# Nanobody mutations against a Nitrospirota response regulatory domain-containing protein

The target, a response regulatory domain-containing protein from Nitrospirota: MAEKILVVDDELLILSVIEKALSKEGYKIIKARNMEEFIISLRQAPFNMLITDVYMDWNTADGIISEVKEVSPSIKVLCMSGSADKSKKYPFIEKPFKISDLRKKVRDILDELS

The starting nanobody, numbered sequentially along its chain: QVQLVESGGGLVQAGGSLRLSCAASGSDVSHLNRGWYRQAPGKQRDFLAVIMPGGKAFYADSVKGRFTISRDNAKNTAYLQMNSLKVEDTAVYYCAASRRISLLFAYWGQGTQVTVSS

Predicted complex (target, then binder):
Amino acid sequence: MAEKILVVDDELLILSVIEKALSKEGYKIIKARNMEEFIISLRQAPFNMLITDVYMDWNTADGIISEVKEVSPSIKVLCMSGSADKSKKYPFIEKPFKISDLRKKVRDILDELS
Amino acid sequence: QVQLVESGGGLVQAGGSLRLSCAASGSDVSHLNRGWYRQAPGKQRDFLAVIMPGGKAFYADSVKGRFTISRDNAKNTAYLQMNSLKVEDTAVYYCAASRRISLLFAYWGQGTQVTVSS
């Protein structure tokens, strides 16, 4: 089965770029740009990975991660930020990012042994 | 435990309004998110609205601007004000209460029928 990645960001163009970049690597990408899409996407659990923007007007990264862990307790997490975040509880990629950096980061995180 | 009972459904003409109520009993649910879903015949149950304990609300695009969710914690009750009703709003309406904004592991009501005639 293809590894399934949920991507949460309220910027539609960012979602499209990530989907195209990661689908070429064989991942199944589920996108959510708002609250309604996020709720619907949870029906497609379990997920291998969550990629989430740090701040959205309808939730935060911590809130999103907490909700997803109810349906995917062992989820691997990658946060996206437009600026450096001193509190780095989760792996993180700064926007704007190179597609090659995104792909490497995703593969490294998914390959980590617990 | 927590029981949720919807009321206020019925028959209404297109363009009309209805107010649904969702009364909770068994324990206080003021700390929970309250929400509304609906299910039309042959379709999946669709998210409509959720209101957080602090009063912040979120809506499905299909009902934004026409429907308003509210809560009265003193009465342990959530409401859905439905305005400018359309025939396609015909469905069974369900309320829910959950610690999760996604309404995972929610307590659910039995549902109330709303029928919008043209």
């Amino acid at each position: 089965m293809a590894e399934k990645i949920l991507v949460v960001d309220d910027e539609l163009l960012i979602l499209s770029v990530i989907e195209k970049a990661l689908s070429k690597e064989g991942y199944k990408i589920i996108k959510a740009r708002n609250m309604e899409e996020f709720i619907i996407s949870l029906r497609q659990a379990p997920f291998n990975m969550l990629i989430t923007d740090v701040y959205m007007d309808w939730n935060t990264a911590d809130g999103i991660i907490s909700e997803v862990k109810e349906v995917s307790p062992s989820i691997k997490v990658l946060c996206m930020s437009g600026s450096a975040d001193k509190s780095k509880k989760y792996p993180f990629i700064e926007k704007p990012f190179k597609i090659s950096d995104l792909r490497k980061k995703v593969r490294d995180i998914l390959d980590e042994l617990s | 435990q927590v029981q949720l009972v919807e009321s206020g459904g019925g028959l209404v003409q297109a363009g009309g309004s209805l107010r649904l109520s969702c009364a909770a009993s068994g324990s206080d649910v003021s700390h929970l998110n309250r929400g509304w879903y609906r299910q039309a015949p042959g379709k999946q149950r669709d998210f409509l609205a959720v209101i957080m304990p602090g009063g912040k609300a979120f809506y499905a695009d299909s009902v934004k601007g026409r429907f308003t969710i509210s809560r009265d914690n003193a009465k342990n009750t959530a409401y859905l004000q439905m305005n400018s009703l359309k025939v396609e709003d015909t469905a069974v309406y369900y309320c829910a209460a959950s610690r999760r904004i996604s309404l995972l592991f929610a307590y659910w009501g039995q549902g109330t029928q709303v029928t919008v005639s043209s």

All structures and binding outcomes here are computed predictions, untested by experiment.

## Trial 1: Ile101 to Phe

The nanobody's Ile101, in CDR3, lay against the target's helical Met35 and Glu67, and formed a backbone hydrogen bond with the latter. With Phe there, predicted binding was far weaker. No reliable pose emerged, perhaps because these surroundings could not accommodate the rigid ring. The starting design remained the template, the running best on which each trial was built.

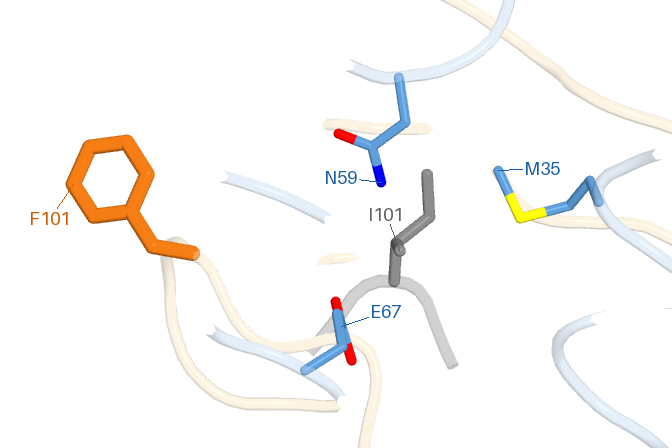
Ile101 to Phe, overlaid on the earlier pose near Met35, Asn59 and Glu67, with the old side chain gray, the new one orange and target residues blue. Each close-up shows one of several predicted models, with close polar atoms joined by dashes; some don't hold up in repeat predictions, and the text doesn't count them.

## Trial 2: Lys56 to Arg

In CDR2, Lys56 hydrogen-bonded to the backbone of Asp57, in a target loop. The Arg variant ranked about the same and was not adopted. It retained that bond, suggesting that either long, positively charged donor could serve.

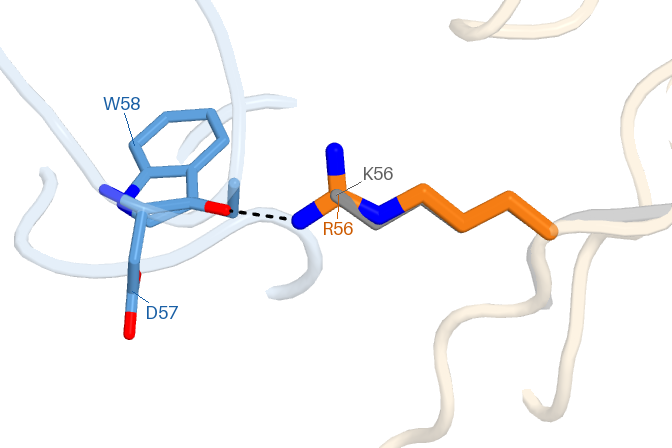
Lys56 to Arg beside the target's Asp57 and Trp58.

## Trial 3: His31 to Ser, Phe58 to Tyr, Arg100 to Gly

His31, in CDR1, had no lasting target contact, while Phe58, in CDR2, rested on the target's Met35 and Trp58. In CDR3, Arg100 hydrogen-bonded to the target's Ser66, lay along Glu67 and Glu70, and formed a salt bridge with Glu70.

The combination ranked worse and was dropped. Its pose was uncertain. Removing the arginine side chain was a plausible cost, though the mutations could not be judged separately.

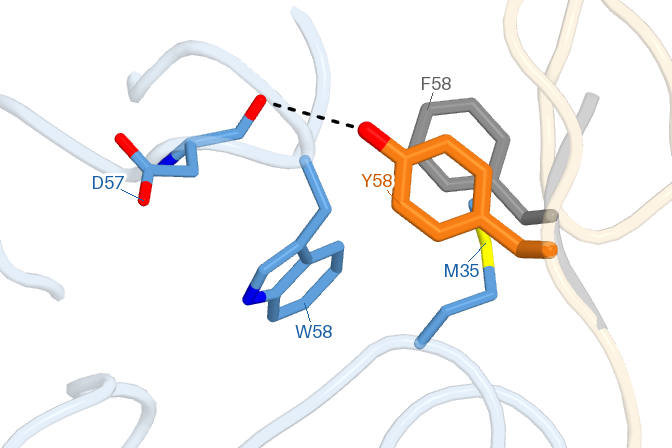
Phe58 to Tyr near the target's Met35, Asp57 and Trp58.

## Trial 4: Phe58 to Asp, Ile101 to Lys, Leu104 to Arg

Phe58 and Ile101 both touched the target's Met35, and Leu104, in CDR3, met its Leu42 and Val71. The predicted effect of making all three charged was strongly negative, and the template stood. No dependable pose was found. Burying charges against nonpolar surface costs them their hydration, which probably contributed.

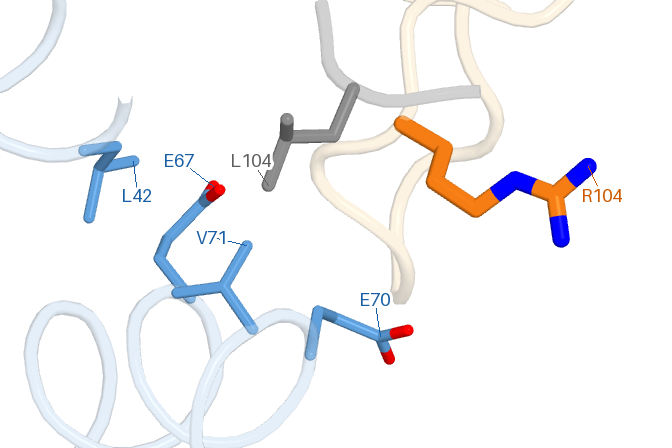
Leu104 to Arg, overlaid on the earlier pose among the target's Leu42, Glu67, Glu70 and Val71.

## Trial 5: Arg100 to Tyr, Leu103 to Phe, Leu104 to Ile

Within CDR3, Arg100 engaged the target's Ser66, Glu67 and Glu70, Leu103 made no persistent contact, and Leu104 touched Leu42 and Val71. This variant ranked better and became the template.

Tyr100 lay across the target's Glu67 and Glu70 and hydrogen-bonded to Glu70. Ile104 now met Glu70 too, while Phe103 stayed off the interface. Tyrosine can cover the methylene groups of glutamate while offering a hydroxyl, which may have compensated for the lost salt bridge, but no single mutation could be credited.

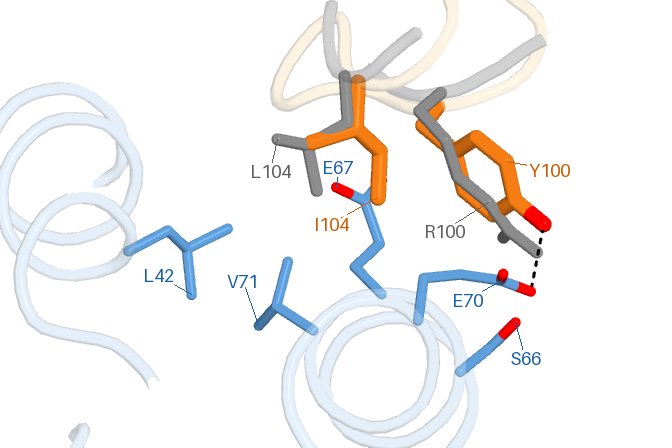
Arg100 to Tyr and Leu104 to Ile with the target's Leu42, Ser66, Glu67, Glu70 and Val71.

## Trial 6: Ile101 to Phe

In the new template, Ile101 still touched the target's Met35 and kept its backbone bond to Glu67. Phe again ranked far worse and was discarded. The model gave no trustworthy pose, so the neighboring CDR3 changes had apparently not been enough to accommodate the ring.

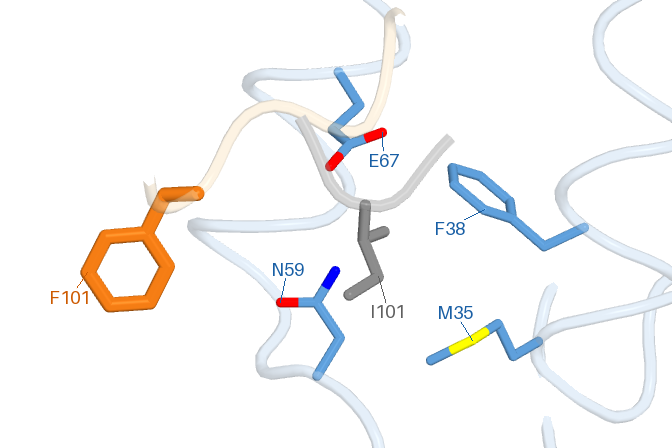
Ile101 to Phe, overlaid on the earlier pose near the target's Met35, Phe38, Asn59 and Glu67.

## Trial 7: Tyr100 to His

Tyr100 covered the target's Glu67 and Glu70 and hydrogen-bonded to Glu70. Predicted binding was weaker with His, so Tyr stayed. His100 touched both glutamates but made no hydrogen bond, and the nanobody's Ser102 lost its backbone bond to Glu67. The shorter side chain probably could not place a donor where the hydroxyl had been.

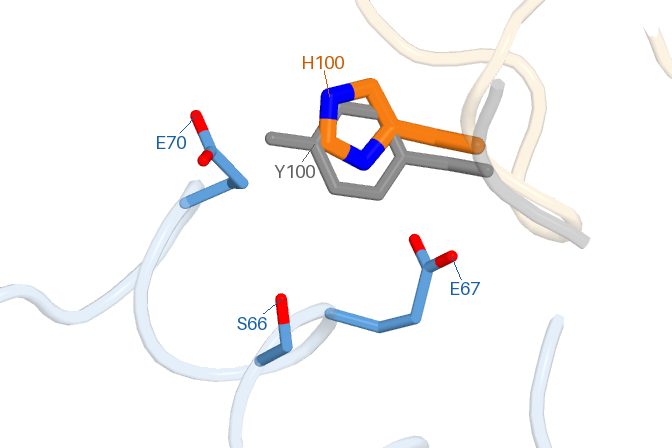
Tyr100 to His beside the target's Ser66, Glu67 and Glu70.

## Trial 8: Lys56 to Gly

Lys56 supplied the hydrogen bond to the backbone of the target's Asp57. Replacing it with Gly had a negative predicted effect and was not kept. Gly56 made no sustained contact, and the framework's Gln44 no longer nestled against the target's Arg43. Given the tolerance for Arg, reaching Asp57 with a donor seemed to matter.

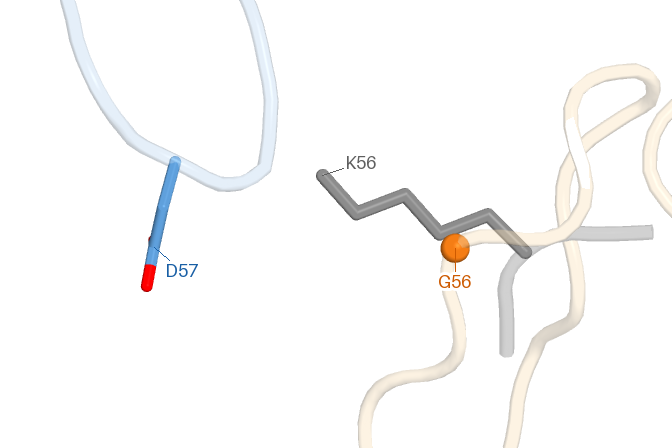
Lys56 to Gly near the target's Asp57.

## Trial 9: Tyr100 to Gly

This mutation removed the side chain that spanned the target's Glu67 and Glu70. The variant ranked worse, leaving the template unchanged. Gly100 only grazed Glu67. Lost surface coverage and the missing bond to Glu70 were likely causes, possibly along with a floppier loop.

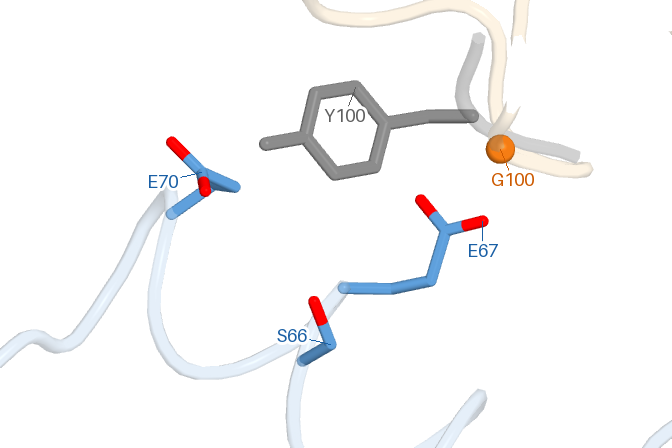
Tyr100 to Gly with the target's Ser66, Glu67 and Glu70.

## Trial 10: Phe58 to Met

The nanobody's Phe58 sat against the target's Met35, Asp57 and Trp58. Met gave weaker predicted binding and was set aside. It preserved contact with Met35 and Trp58 but not Asp57, while the framework's Phe47 gained contact with Met35. A flexible chain seemed a poorer match for this patch than a broad, flat ring.

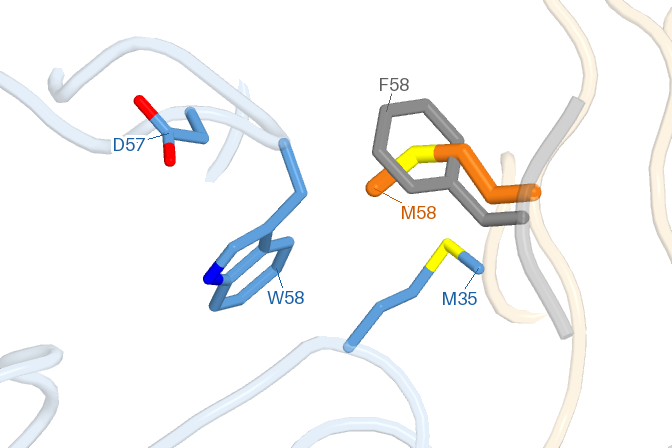
Phe58 to Met against the target's Met35, Asp57 and Trp58.

## Trial 11: Phe58 to Leu, Tyr100 to Pro, Phe105 to Leu

Three aromatic residues were replaced: Phe58 by the target's Met35, Asp57 and Trp58, Tyr100 over its Glu67 and Glu70, and CDR3's Phe105 against Glu70. The result ranked far worse and was abandoned. No pose could be assigned with confidence. Reduced packing and proline's constraint on the backbone may both have played a part.

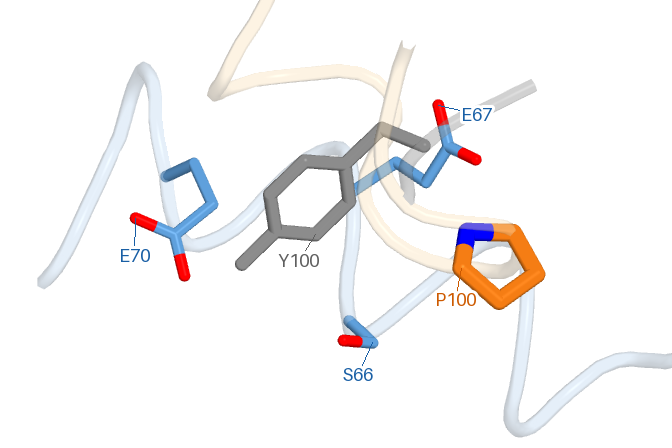
Tyr100 to Pro, overlaid on the earlier pose beside the target's Ser66, Glu67 and Glu70.

## Trial 12: Ser102 to His

Ser102, in CDR3, hydrogen-bonded to the target's Glu67 through both backbone and side chain. With His, the predicted effect was strongly negative, and Ser was retained. The variant had no well-defined pose. An imidazole was probably too bulky to reproduce the close approach of serine's hydroxyl.

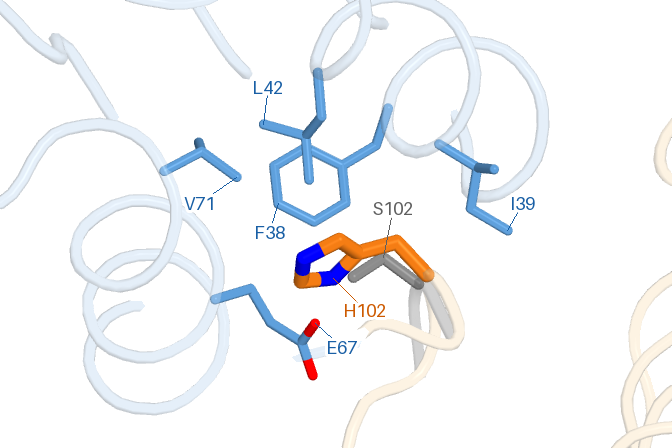
Ser102 to His among the target's Phe38, Ile39, Leu42, Glu67 and Val71.

## Trial 13: Phe58 to Tyr, Tyr100 to Gly, Ser102 to Ala

Phe58 touched the target's Met35, Asp57 and Trp58, Tyr100 covered Glu67 and Glu70, and Ser102 bonded to Glu67. Together the mutations weakened predicted binding, and none was carried forward.

Tyr58 touched the target's Met35 and bonded to the Trp58 backbone, while Gly100 merely brushed the glutamates. Ala102 left Glu67 for contact with Leu42 and a backbone bond to Arg43. The nanobody's Ile101 and Ile104 picked up the target's Ile39 and Val71, respectively, but Gln44 and Lys56 lost their hydrogen bonds and Val50 lost contact with Met35. The nanobody appeared to have shifted, perhaps because its hold on the glutamates had loosened.

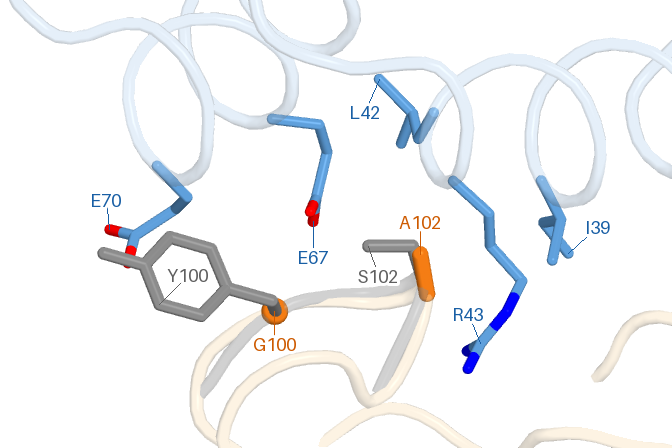
Ser102 to Ala and Tyr100 to Gly, with the old binder overlaid on the new pose near the target's Ile39, Leu42, Arg43, Glu67 and Glu70.

## Trial 14: Phe58 to Leu

Phe58, resting on the target's Met35, Asp57 and Trp58, was now changed to Leu alone. The variant ranked worse, so Phe remained. Like Met, Leu reached Met35 and Trp58 but missed Asp57. The nanobody's Phe47 gained contact with Met35, and its Gln44 stopped packing against the target's Arg43. Hydrophobicity alone seemed insufficient to replace the ring.

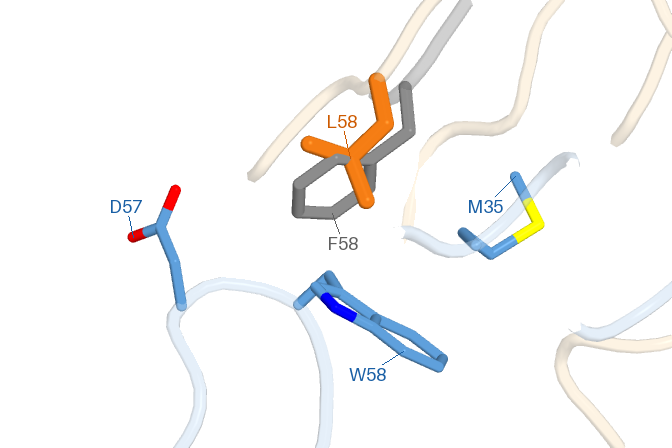
Phe58 to Leu against the target's Met35, Asp57 and Trp58.

## Trial 15: Ile101 to Tyr

Ile101 adjoined the target's Met35, with its backbone bonded to Glu67. Predicted binding was far weaker with Tyr, and the template was kept. The pose was unresolved, as with Phe, suggesting that this template did not readily accept an aromatic residue here.

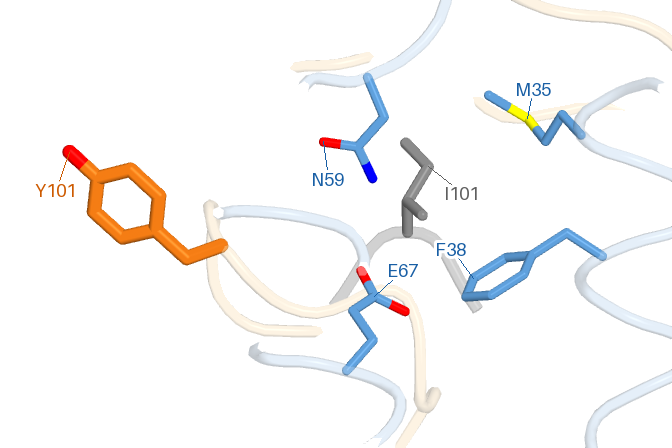
Ile101 to Tyr, overlaid on the earlier pose near the target's Met35, Phe38, Asn59 and Glu67.

## Trial 16: Arg99 to Thr

Arg99, in CDR3, had no stable contact with the target. The predicted effect of Thr was positive, and it entered the template. Thr99 also stayed clear of the target, but the nanobody's Met52 gained contact with the target's Trp58, and Ile104 with Val71. The benefit was presumably indirect, perhaps through the shape of the loop.

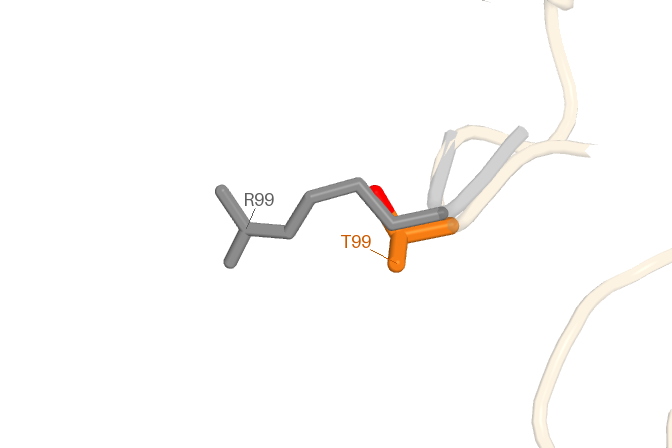
Arg99 to Thr, with no target residue close enough to be drawn.

## Trial 17: Phe105 to Tyr

Phe105 leaned on the target's Glu70. Tyr left predicted binding essentially unchanged and was not taken up. Its ring also met Glu70, while the nanobody's Ile104 lost contact with the target's Val71. The added hydroxyl apparently found no useful partner.

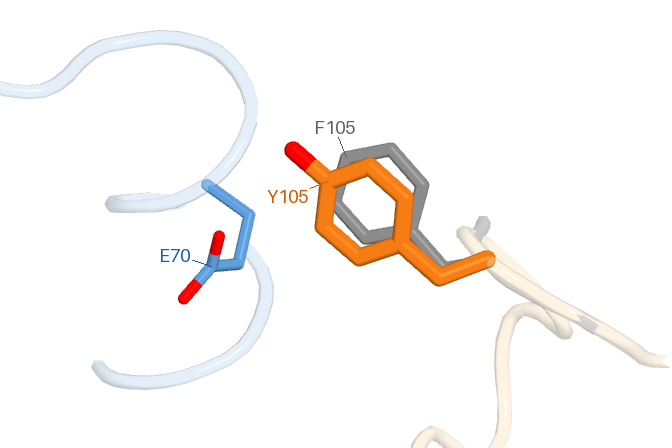
Phe105 to Tyr beside the target's Glu70.

## Trial 18: Met52 to Phe, Ile101 to Phe, Phe105 to Asp

Met52, in CDR2, touched the target's Trp58. Ile101 met its Met35 and Glu67, and Phe105 its Glu70. Predicted binding was stronger, and all three mutations joined the template.

Phe101 settled among the target's Met35, Phe38, Trp58, Asn59 and Glu67, retaining the backbone bond to Glu67. Phe52 lay on Met35, while the nanobody's Phe58 lost contact with the target's Asp57. Asp105 sat near the like-charged Glu70, an arrangement that did not explain the gain.

Phe101 had ranked far worse as a lone mutation in earlier templates. Its accommodation here probably depended on Phe52, Asp105, the inherited Thr99 or some combination, and no variant separated these possibilities.

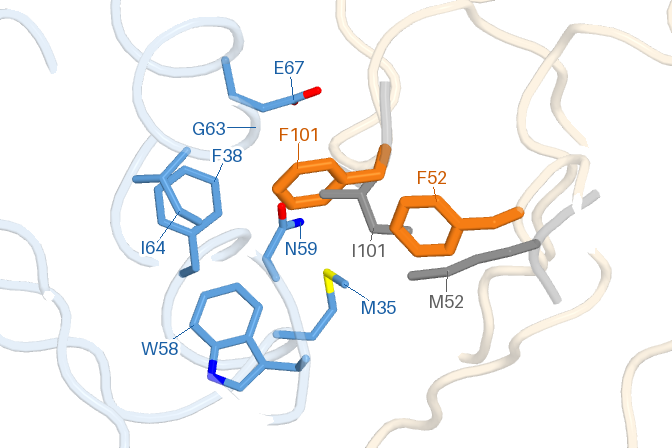
Ile101 to Phe and Met52 to Phe around the target's Met35, Phe38, Trp58, Asn59, Ile64 and Glu67.

## Trial 19: Val50 to Tyr, Phe101 to Leu, Ile104 to Tyr

Val50, in CDR2, touched the target's Met35, Phe101 occupied the pocket beside it, and Ile104 met Glu70 and Val71. This set ranked far worse and was rejected. No convincing pose was obtained. Leu may have underfilled the pocket, or the tyrosines may have crowded their sites.

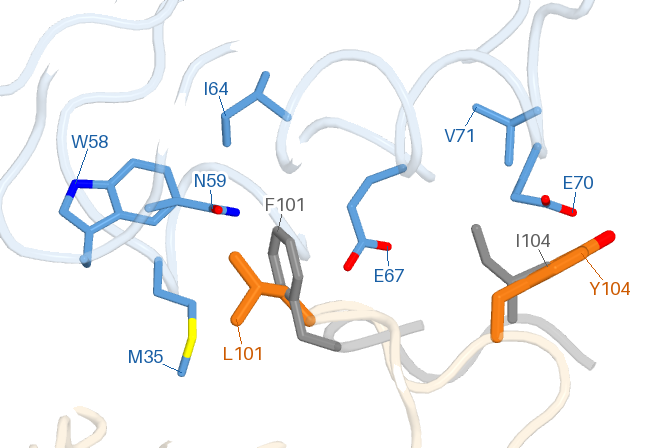
Phe101 to Leu and Ile104 to Tyr, overlaid on the earlier pose near the target's Met35, Trp58, Glu67, Glu70 and Val71.

## The final design

The best design came from trial 18 and carried Phe52, Thr99, Tyr100, Phe101, Phe103, Ile104 and Asp105. It ranked far better than the start, with a confidently predicted interface.

Its sequence: QVQLVESGGGLVQAGGSLRLSCAASGSDVSHLNRGWYRQAPGKQRDFLAVIFPGGKAFYADSVKGRFTISRDNAKNTAYLQMNSLKVEDTAVYYCAASTYFSFIDAYWGQGTQVTVSS

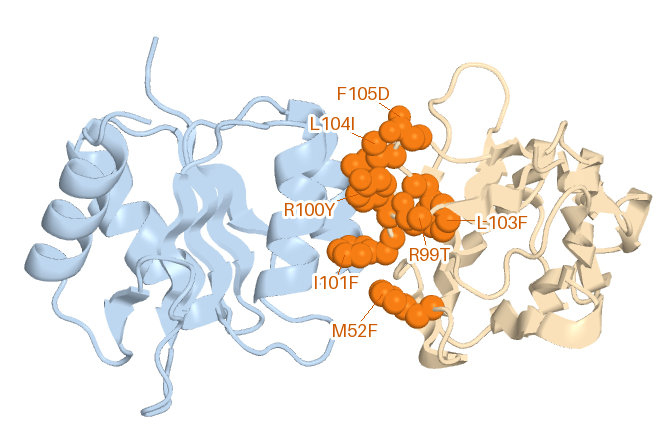
The final complex, with the target pale blue, the nanobody pale orange and side chains that differ from the start as orange spheres.

## What the target wants from a binder

The predictions favored nonpolar coverage around the target's Met35 and Trp58, supplied by the nanobody's Val50, Phe52, Phe58 and Phe101. Position 58 preferred Phe to Met or Leu. Phe101 worked only in company with other changes, so a lone aromatic substitution there is a poor bet.

At the target's Glu67 and Glu70, they favored well-placed hydrogen bonds with packing: Tyr at 100, a small hydroxyl-bearing Ser at 102, and aliphatic Ile104 reaching Val71. Position 56 wanted a long donor, Lys or Arg, for the Asp57 backbone. Thr outranked Arg at 99 without touching the target. The framework's Gln44 and Arg45 bonded to the target's Arg43, and Phe47 and Asp61 met Glu36, though none was varied.

The predictions argued against Gly at 56 or 100, His at 100 or 102, and introducing charges together at 58, 101 and 104. They did not establish that Phe103 or Asp105 helped individually.